Mutating a nanobody against a Cyclobacterium thioesterase

The surface that this nanobody covered on a Cyclobacterium thioesterase spanned several strands, their connecting loops and one side of a helix. It mixed acidic loop residues with polar and hydrophobic side chains, and it faced all three of the binder's CDR loops and part of its framework.

Target sequence: MNKNQQRFINYMSRFVTYTWYMLGNLPSVVFWGVRIKKINMDSCQTTIPYNWRTKNPFKSIYFATLCGGAELASGSLCLLHLTGSEKFSMLVVDLNAQFVKKADAEITMQCEDGHLIQQTLSGLAQPGDTSTLKTTIIGHNPNNEIVAKFEVTWSFKRK

Starting nanobody: QVQLVESGGGVVQPGRSLRLSCAASGFTISSYRMGWYRQAPGKQRELVAYIYSLDDISRYADSVKGRFTISRDNSKNTMYLQMNSLKPEDTAVYYCARGRSFYDDYEYWGQGTQVTVSS

Computed backbone of the complex, before any changes:
């Protein structure tokens, strides 16, 4: 882990710096109260509160907010691994969602694909090289029951 | 004290199978992302497969998909790698590992077990 990656973790793990960054760059997560709970080189967790800003008409969390929280978990872990001396771009190319249980409490989304992301990026040896990677994100309620499963596919390009 | 001990390696002919075991002590394997890695001579260590924390969702490197199966037995605190249809390119030292937690930013590794696939 390099110094820039450590700064990324520190910046995104703190409420004030995260909120400042997201007000300018992704204000929807600020409105919803979606946060990065924890992040390291292996995993990223985001949380989605159940409240007035996130509810749907059926007393559960709006599916778009669930998708946003899941995408943020995967995307933040990808961005962490992209933080270094080489330049990469990343783009979401597919999202698949399976809703298993009613999400009527705080949901924790977790992506644990850090090593797979690192291995994929290390295979991009030359500028112009591209690869795709399907990441998996699992949402749990406070009882550790699965409420949703996501697959977010990223396209990476080495510049 | 966290310890991981691999076993089950050996010399086998192409097309045969081996099952590796990783006995864990000092922690509960179901609470952590657990994985298998391998390092061939002159190459960097690469990911083979892993199981998510809390769930039995597993992921595989493309080179082993459909041939290898990762699993764990929580009652024995032991992780397994079933390696079928072995190829010479699977020759490596295989390591089990416990992934980082949010409270302990260290990866823990076993000593490794040699797998050699040759005719």
């Amino acid at each position: 882990m390099n110094k820039n990656q450590q700064r990324f973790i520190n910046y995104m793990s703190r409420f004030v710096t995260y909120t400042w960054y997201m007000l300018g760059n992704l204000p929807s997560v600020v409105f919803w109260g979606v946060r990065i709970k924890k992040i390291n080189m292996d995993s990223c967790q985001t949380t989605i509160p159940y409240n007035w800003r996130t509810k749907n008409p059926f007393k559960s969390i709006y599916f778009a907010t669930l998708c946003g929280g899941a995408e943020l978990a995967s995307g933040s872990l990808c961005l962490l691994h992209l933080t270094g001396s080489e330049k990469f771009s990343m783009l979401v190319v597919d999202l698949n969602a399976q809703f298993v249980k009613k999400a009527d409490a705080e949901i924790t989304m977790q992506c644990e694909d850090g090593h797979l992301i690192q291995q994929t990026l290390s295979g991009l040896a030359q500028p112009g090289d591209t690869s795709t990677l399907k990441t998996t994100i699992i949402g749990h309620n406070p009882n550790n029951e699965i409420v949703a499963k996501f697959e977010v596919t990223w396209s990476f390009k080495r510049k | 004290q966290v310890q991981l001990v691999e076993s089950g390696g050996g010399v086998v002919q192409p097309g045969r199978s081996l099952r590796l075991s990783c006995a864990a002590s000092g922690f509960t394997i179901s609470s952590y992302r657990m994985g298998w890695y391998r390092q061939a001579p002159g190459k960097q260590r690469e990911l083979v497969a892993y199981i998510y924390s809390l769930d039995d969702i597993s992921r595989y490197a493309d080179s082993v998909k459909g041939r290898f199966t990762i699993s764990r037995d929580n009652s024995k605190n032991t992780m397994y790698l079933q390696m079928n249809s072995l190829k010479p390119e699977d020759t490596a030292v295989y390591y089990c590992a416990r992934g980082r937690s949010f409270y302990d930013d260290y990866e823990y590794w076993g000593q490794g077990t040699q797998v050699t696939v040759s005719s």

All structures and binding changes here were computed, and none was measured. Residues are numbered sequentially along each chain, not by an antibody scheme. Each round tested one mutation on the best design so far, called the reference.

Round 1 made R33G in CDR1, removing an arginine that formed a salt bridge with target D42 and lay against target E112. The predicted call was better, and the mutation was kept. Glycine only grazed E112, but binder Y50 switched its hydrogen bond from target D113 to E112. Removing the long side chain may have let CDR2 settle more favorably.

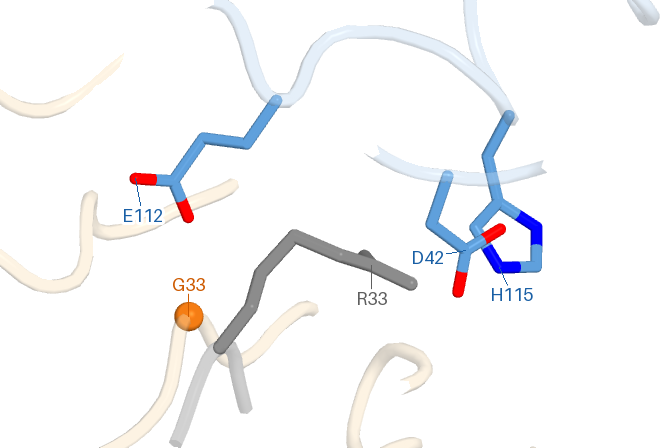
R33G near target D42, E112 and H115, with the old side chain gray, the new residue orange and the target blue. The close-ups each come from a single predicted structure, whose polar contacts are dashed; the text follows the consensus of the predictions, so the two can differ.

Round 2 tried D55M in CDR2, where aspartate touched target I146 and paired with target K149. With this mutation included, the binder was expected to fall far short of the reference. Methionine still met I146 but lost the salt bridge, suggesting that the charge mattered.

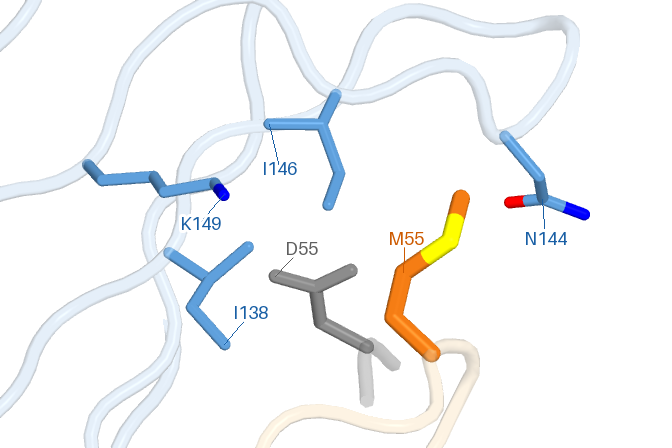
D55M beside target I138, I146 and K149.

Round 3 tested R100S in CDR3. The arginine rested on target N40, M41 and D42, holding D42 by a salt bridge and a backbone hydrogen bond. Once serine was introduced, the modelled interaction weakened sharply. Serine hydrogen-bonded to D42, which apparently could not replace the lost charge pairing and packing.

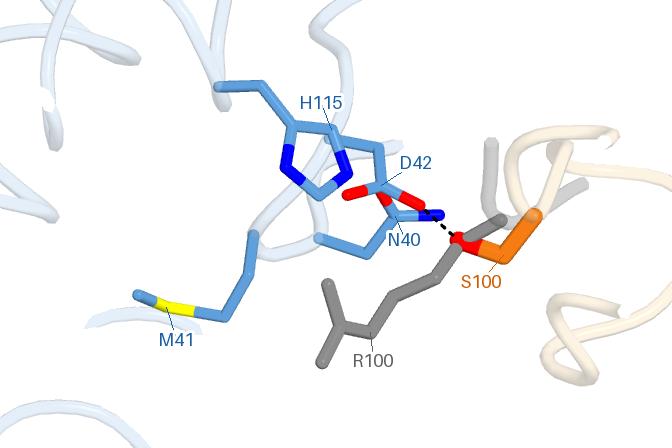
R100S beside target N40, M41 and D42.

Round 4 removed the same side chain from that target loop altogether, with R100G. The predicted call was far worse. No reliable binding arrangement emerged, so contacts could not explain the result.

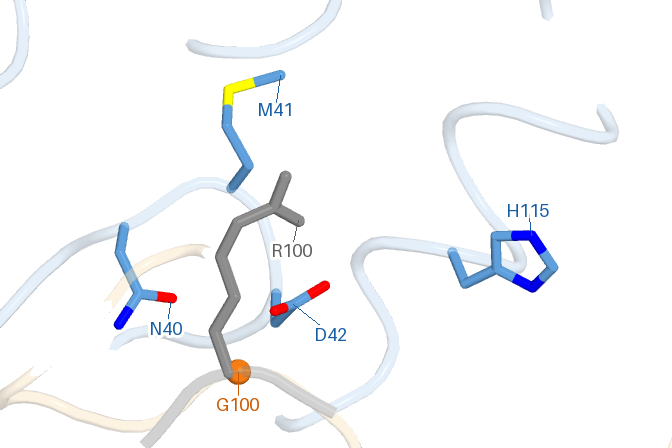
R100G near target N40, M41 and D42.

Round 5 made G99R at the neighboring glycine, which only brushed target D42. As long as it carried this mutation, the binder was predicted to outbind the reference by a wide margin. Arginine lay against D42 and formed a salt bridge, while binder Y37, L47 and Y50 gained contacts with target H115. Filling this space probably steadied the surrounding interface. The reference now carried R33G and G99R.

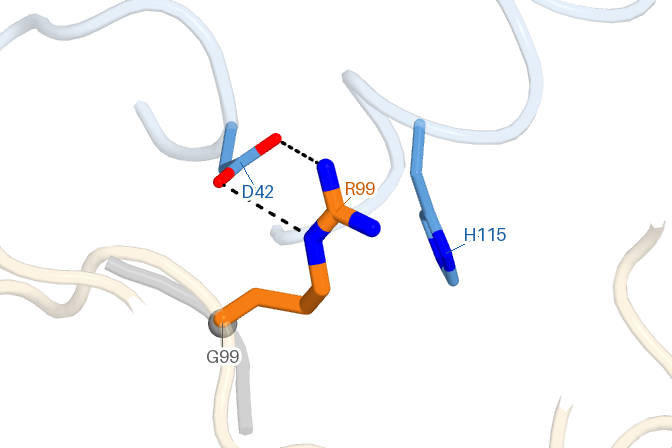
G99R with target D42 and H115.

Round 6 tried Y52H in CDR2, where tyrosine pressed against target E112, D113 and T136 and hydrogen-bonded to D113. Once histidine took its place, predicted binding weakened greatly. The smaller ring still touched E112 and T136 but lost D113, presumably for lack of reach.

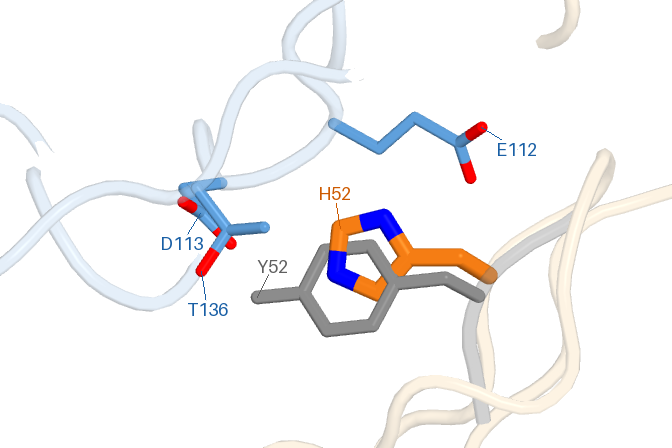
Y52H with target E112, D113 and T136.

Round 7 repeated R100S on the new reference, where the arginine held target N40, M41 and D42 and also made a backbone hydrogen bond with target S43. The predicted call was worse. Serine retained only hydrogen bonds to D42. The penalty was milder than before, perhaps because binder R99 now supplied its own salt bridge.

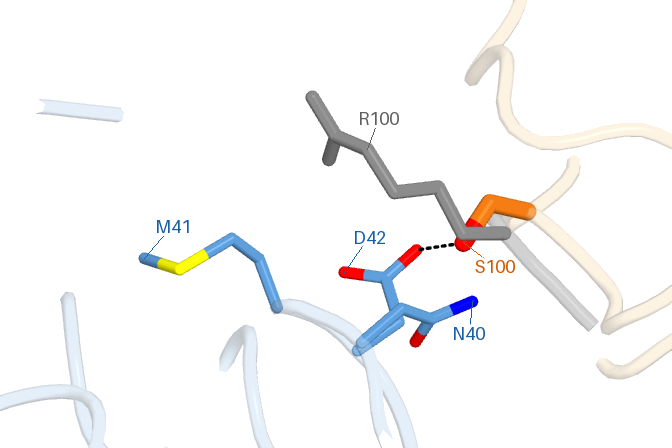
R100S in the G99R background, with target N40, M41 and D42.

Round 8 offered the same target loop another positive residue, with R100K. With lysine present, the binder was expected to underperform the reference badly. Lysine touched D42 and kept the backbone hydrogen bond there, but formed no salt bridge and lost N40, M41 and S43. Arginine's shape therefore seemed to matter along with its charge.

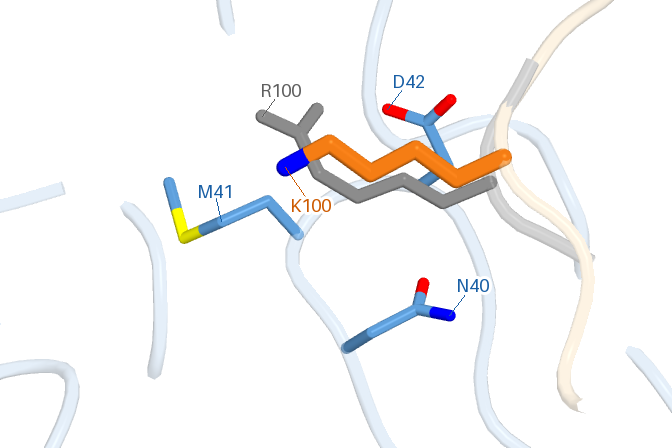
R100K beside target N40, M41 and D42.

Round 9 made L54F in CDR2, where leucine sat against target I138, H140 and I146. Once phenylalanine was introduced, the computed interaction persisted at about the same strength, and the reference stood. The ring traded I146 for target Q110 and E112, while binder S53 lost its hydrogen bond to Q110. Gains and losses plausibly cancelled.

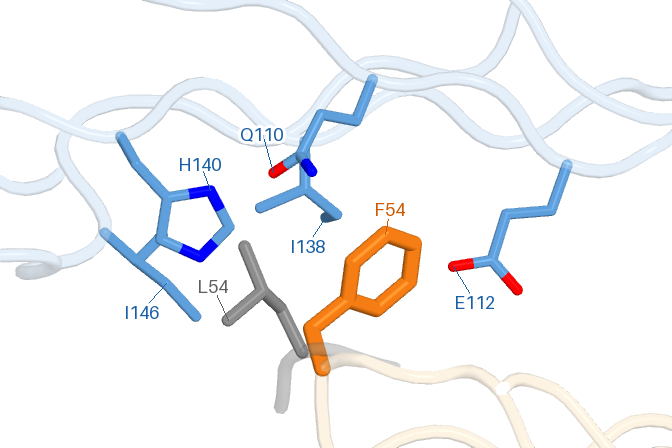
L54F among target Q110, E112, I138, H140 and I146.

Round 10 tested Y52R, replacing the tyrosine that lay across target E112, D113 and T136. The predicted call was far worse. The binder could not be placed with confidence, leaving the cause uncertain, but a positive charge near two acids was apparently no substitute for tyrosine.

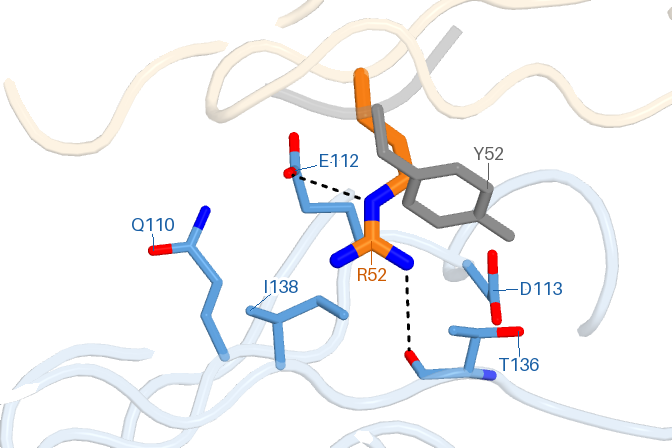
Y52R near target E112, D113 and T136.

Round 11 made Y50N in CDR2, at a tyrosine that hydrogen-bonded to target E112 and leaned on both it and target H115. Carrying this mutation, the binder was predicted to trail far behind the reference. Asparagine only skimmed H115, and binder R99 lost its salt bridge with target D42. The large ring probably supported its neighbors as well as making contacts itself.

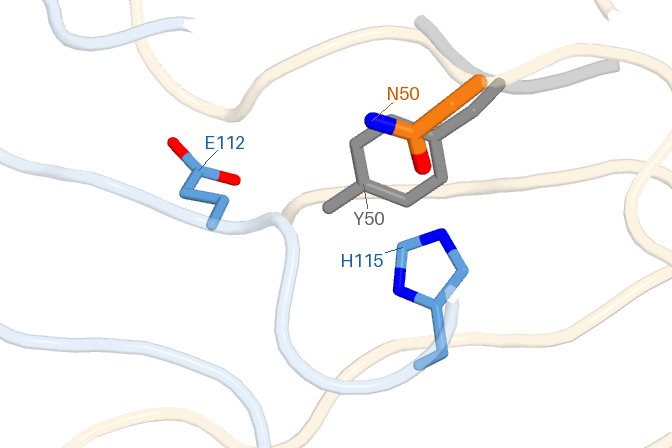
Y50N with target E112 and H115.

Round 12 tried Y52N, putting a small amide in place of the ring that met target E112, D113 and T136. Once it was introduced, the modelled interaction weakened severely. There was no trustworthy structure to inspect, though all three replacements here fitted a need for tyrosine's ring and hydroxyl together.

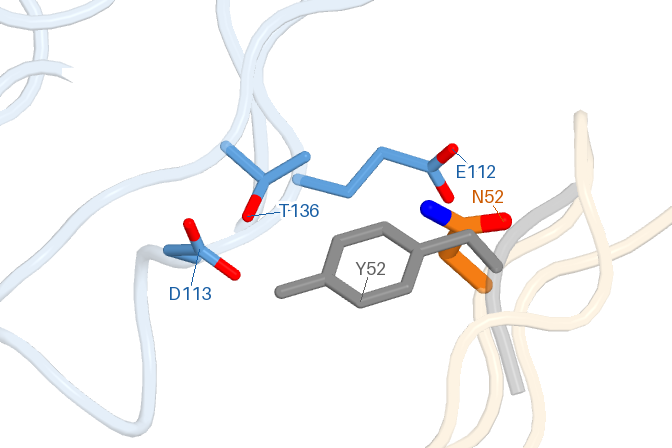
Y52N near target E112, D113 and T136.

Round 13 tested R99L, exchanging the arginine paired with target D42 for a hydrophobic residue. The predicted call was no real difference, so arginine stayed. Leucine contacted D42 and target H115 without a salt bridge, suggesting that the earlier gain owed more to filling space than to charge.

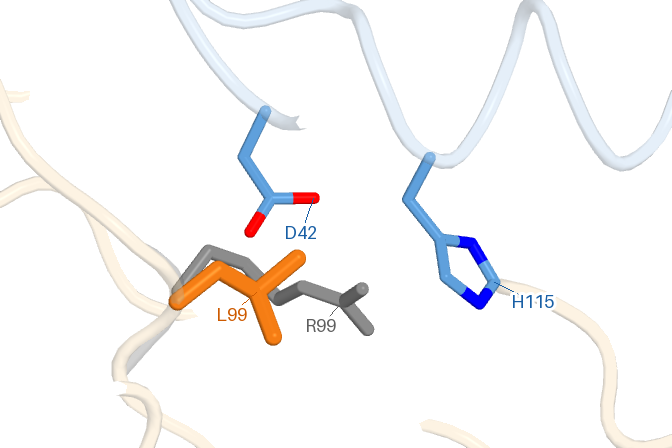
R99L with target D42 and H115.

Round 14 made S53H in CDR2, where serine hydrogen-bonded to target Q110 and E112, with an additional backbone bond to E112. As long as histidine was included, the binder was expected to do far worse than the reference. It kept one bond to E112 and merely rested on Q110, while binder L54 lost target I138 and H140. The bulkier ring likely displaced the loop.

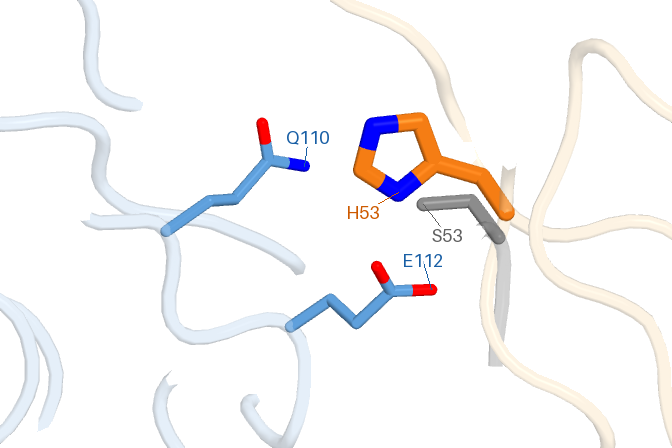
S53H beside target Q110 and E112.

Round 15 tried S101T in CDR3, at a serine that made a backbone hydrogen bond with target N40. Once threonine was introduced, predicted binding remained essentially unaltered, and the mutation was not kept. The bond survived, as suited a contact that probably depended little on the side chain.

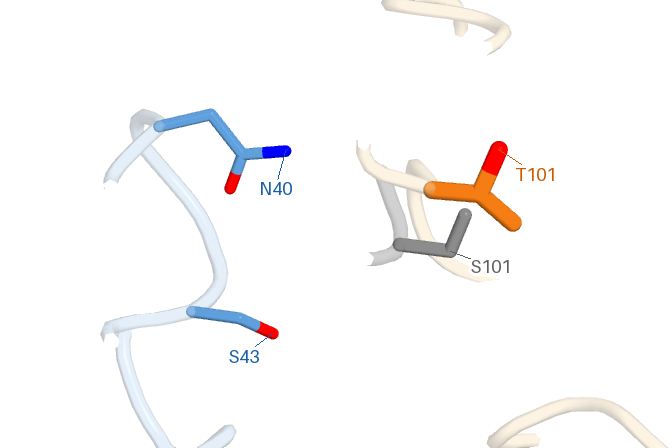
S101T with target N40 and S43.

Round 16 made D105E in CDR3, lengthening an aspartate that paired with target K38 and hydrogen-bonded to target N40. The predicted call was about the same, and aspartate stayed. Glutamate lost both bonds, while binder F102 gained contacts with target I39, N40 and C44. Either these compensated or the original bonds contributed little.

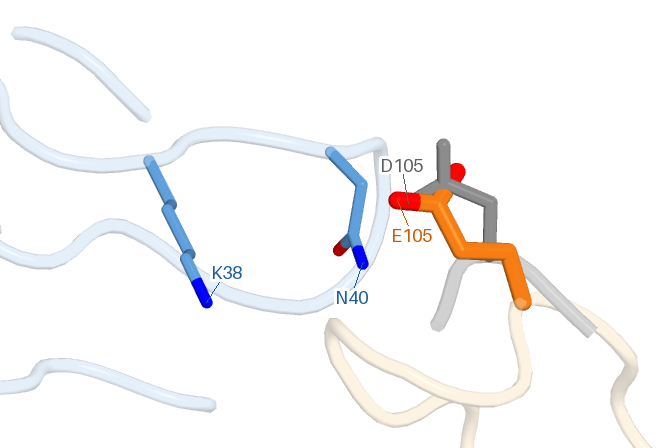
D105E near target K38 and N40.

Round 17 tested R100N at the arginine that engaged target N40 through S43. With this mutation included, the binder was predicted to underperform the reference. Asparagine touched N40 and hydrogen-bonded to D42, but lacked the salt bridge and the contacts with M41 and S43, which likely explained the drop.

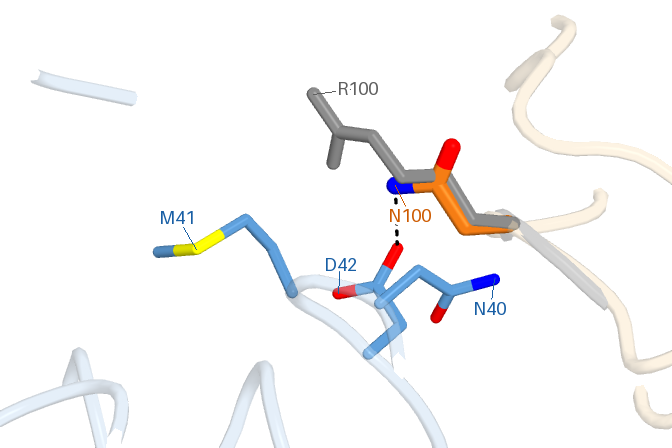
R100N beside target N40, M41 and D42.

The best design overall carried R33G and G99R. Its interface was modelled with confidence, and it was predicted to bind far better than the starting nanobody.

Final nanobody: QVQLVESGGGVVQPGRSLRLSCAASGFTISSYGMGWYRQAPGKQRELVAYIYSLDDISRYADSVKGRFTISRDNSKNTMYLQMNSLKPEDTAVYYCARRRSFYDDYEYWGQGTQVTVSS

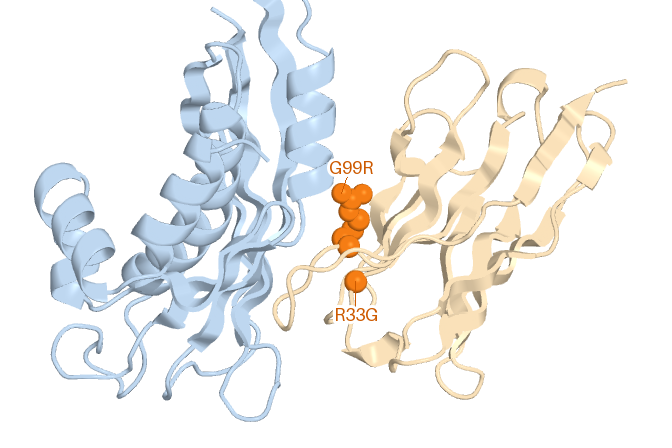
The final complex, with the target pale blue, the binder pale orange and the mutations R33G and G99R as orange spheres.

Against this target, the predictions favored a binder that held two acidic sites. At target D42, they favored arginine at binder position 100 and a substantial side chain at 99, where arginine and leucine served about equally. Around target E112 and D113, they favored tyrosines at binder positions 50 and 52, a small hydrogen-bonding serine at 53, and glycine over arginine at 33. Farther out, binder D55 suited target K149, while binder positions 54, 101 and 105 tolerated conservative mutations without predicted gain. The changes to avoid were replacing either tyrosine, crowding position 53, removing the charge at 55, and exchanging R100, even for lysine.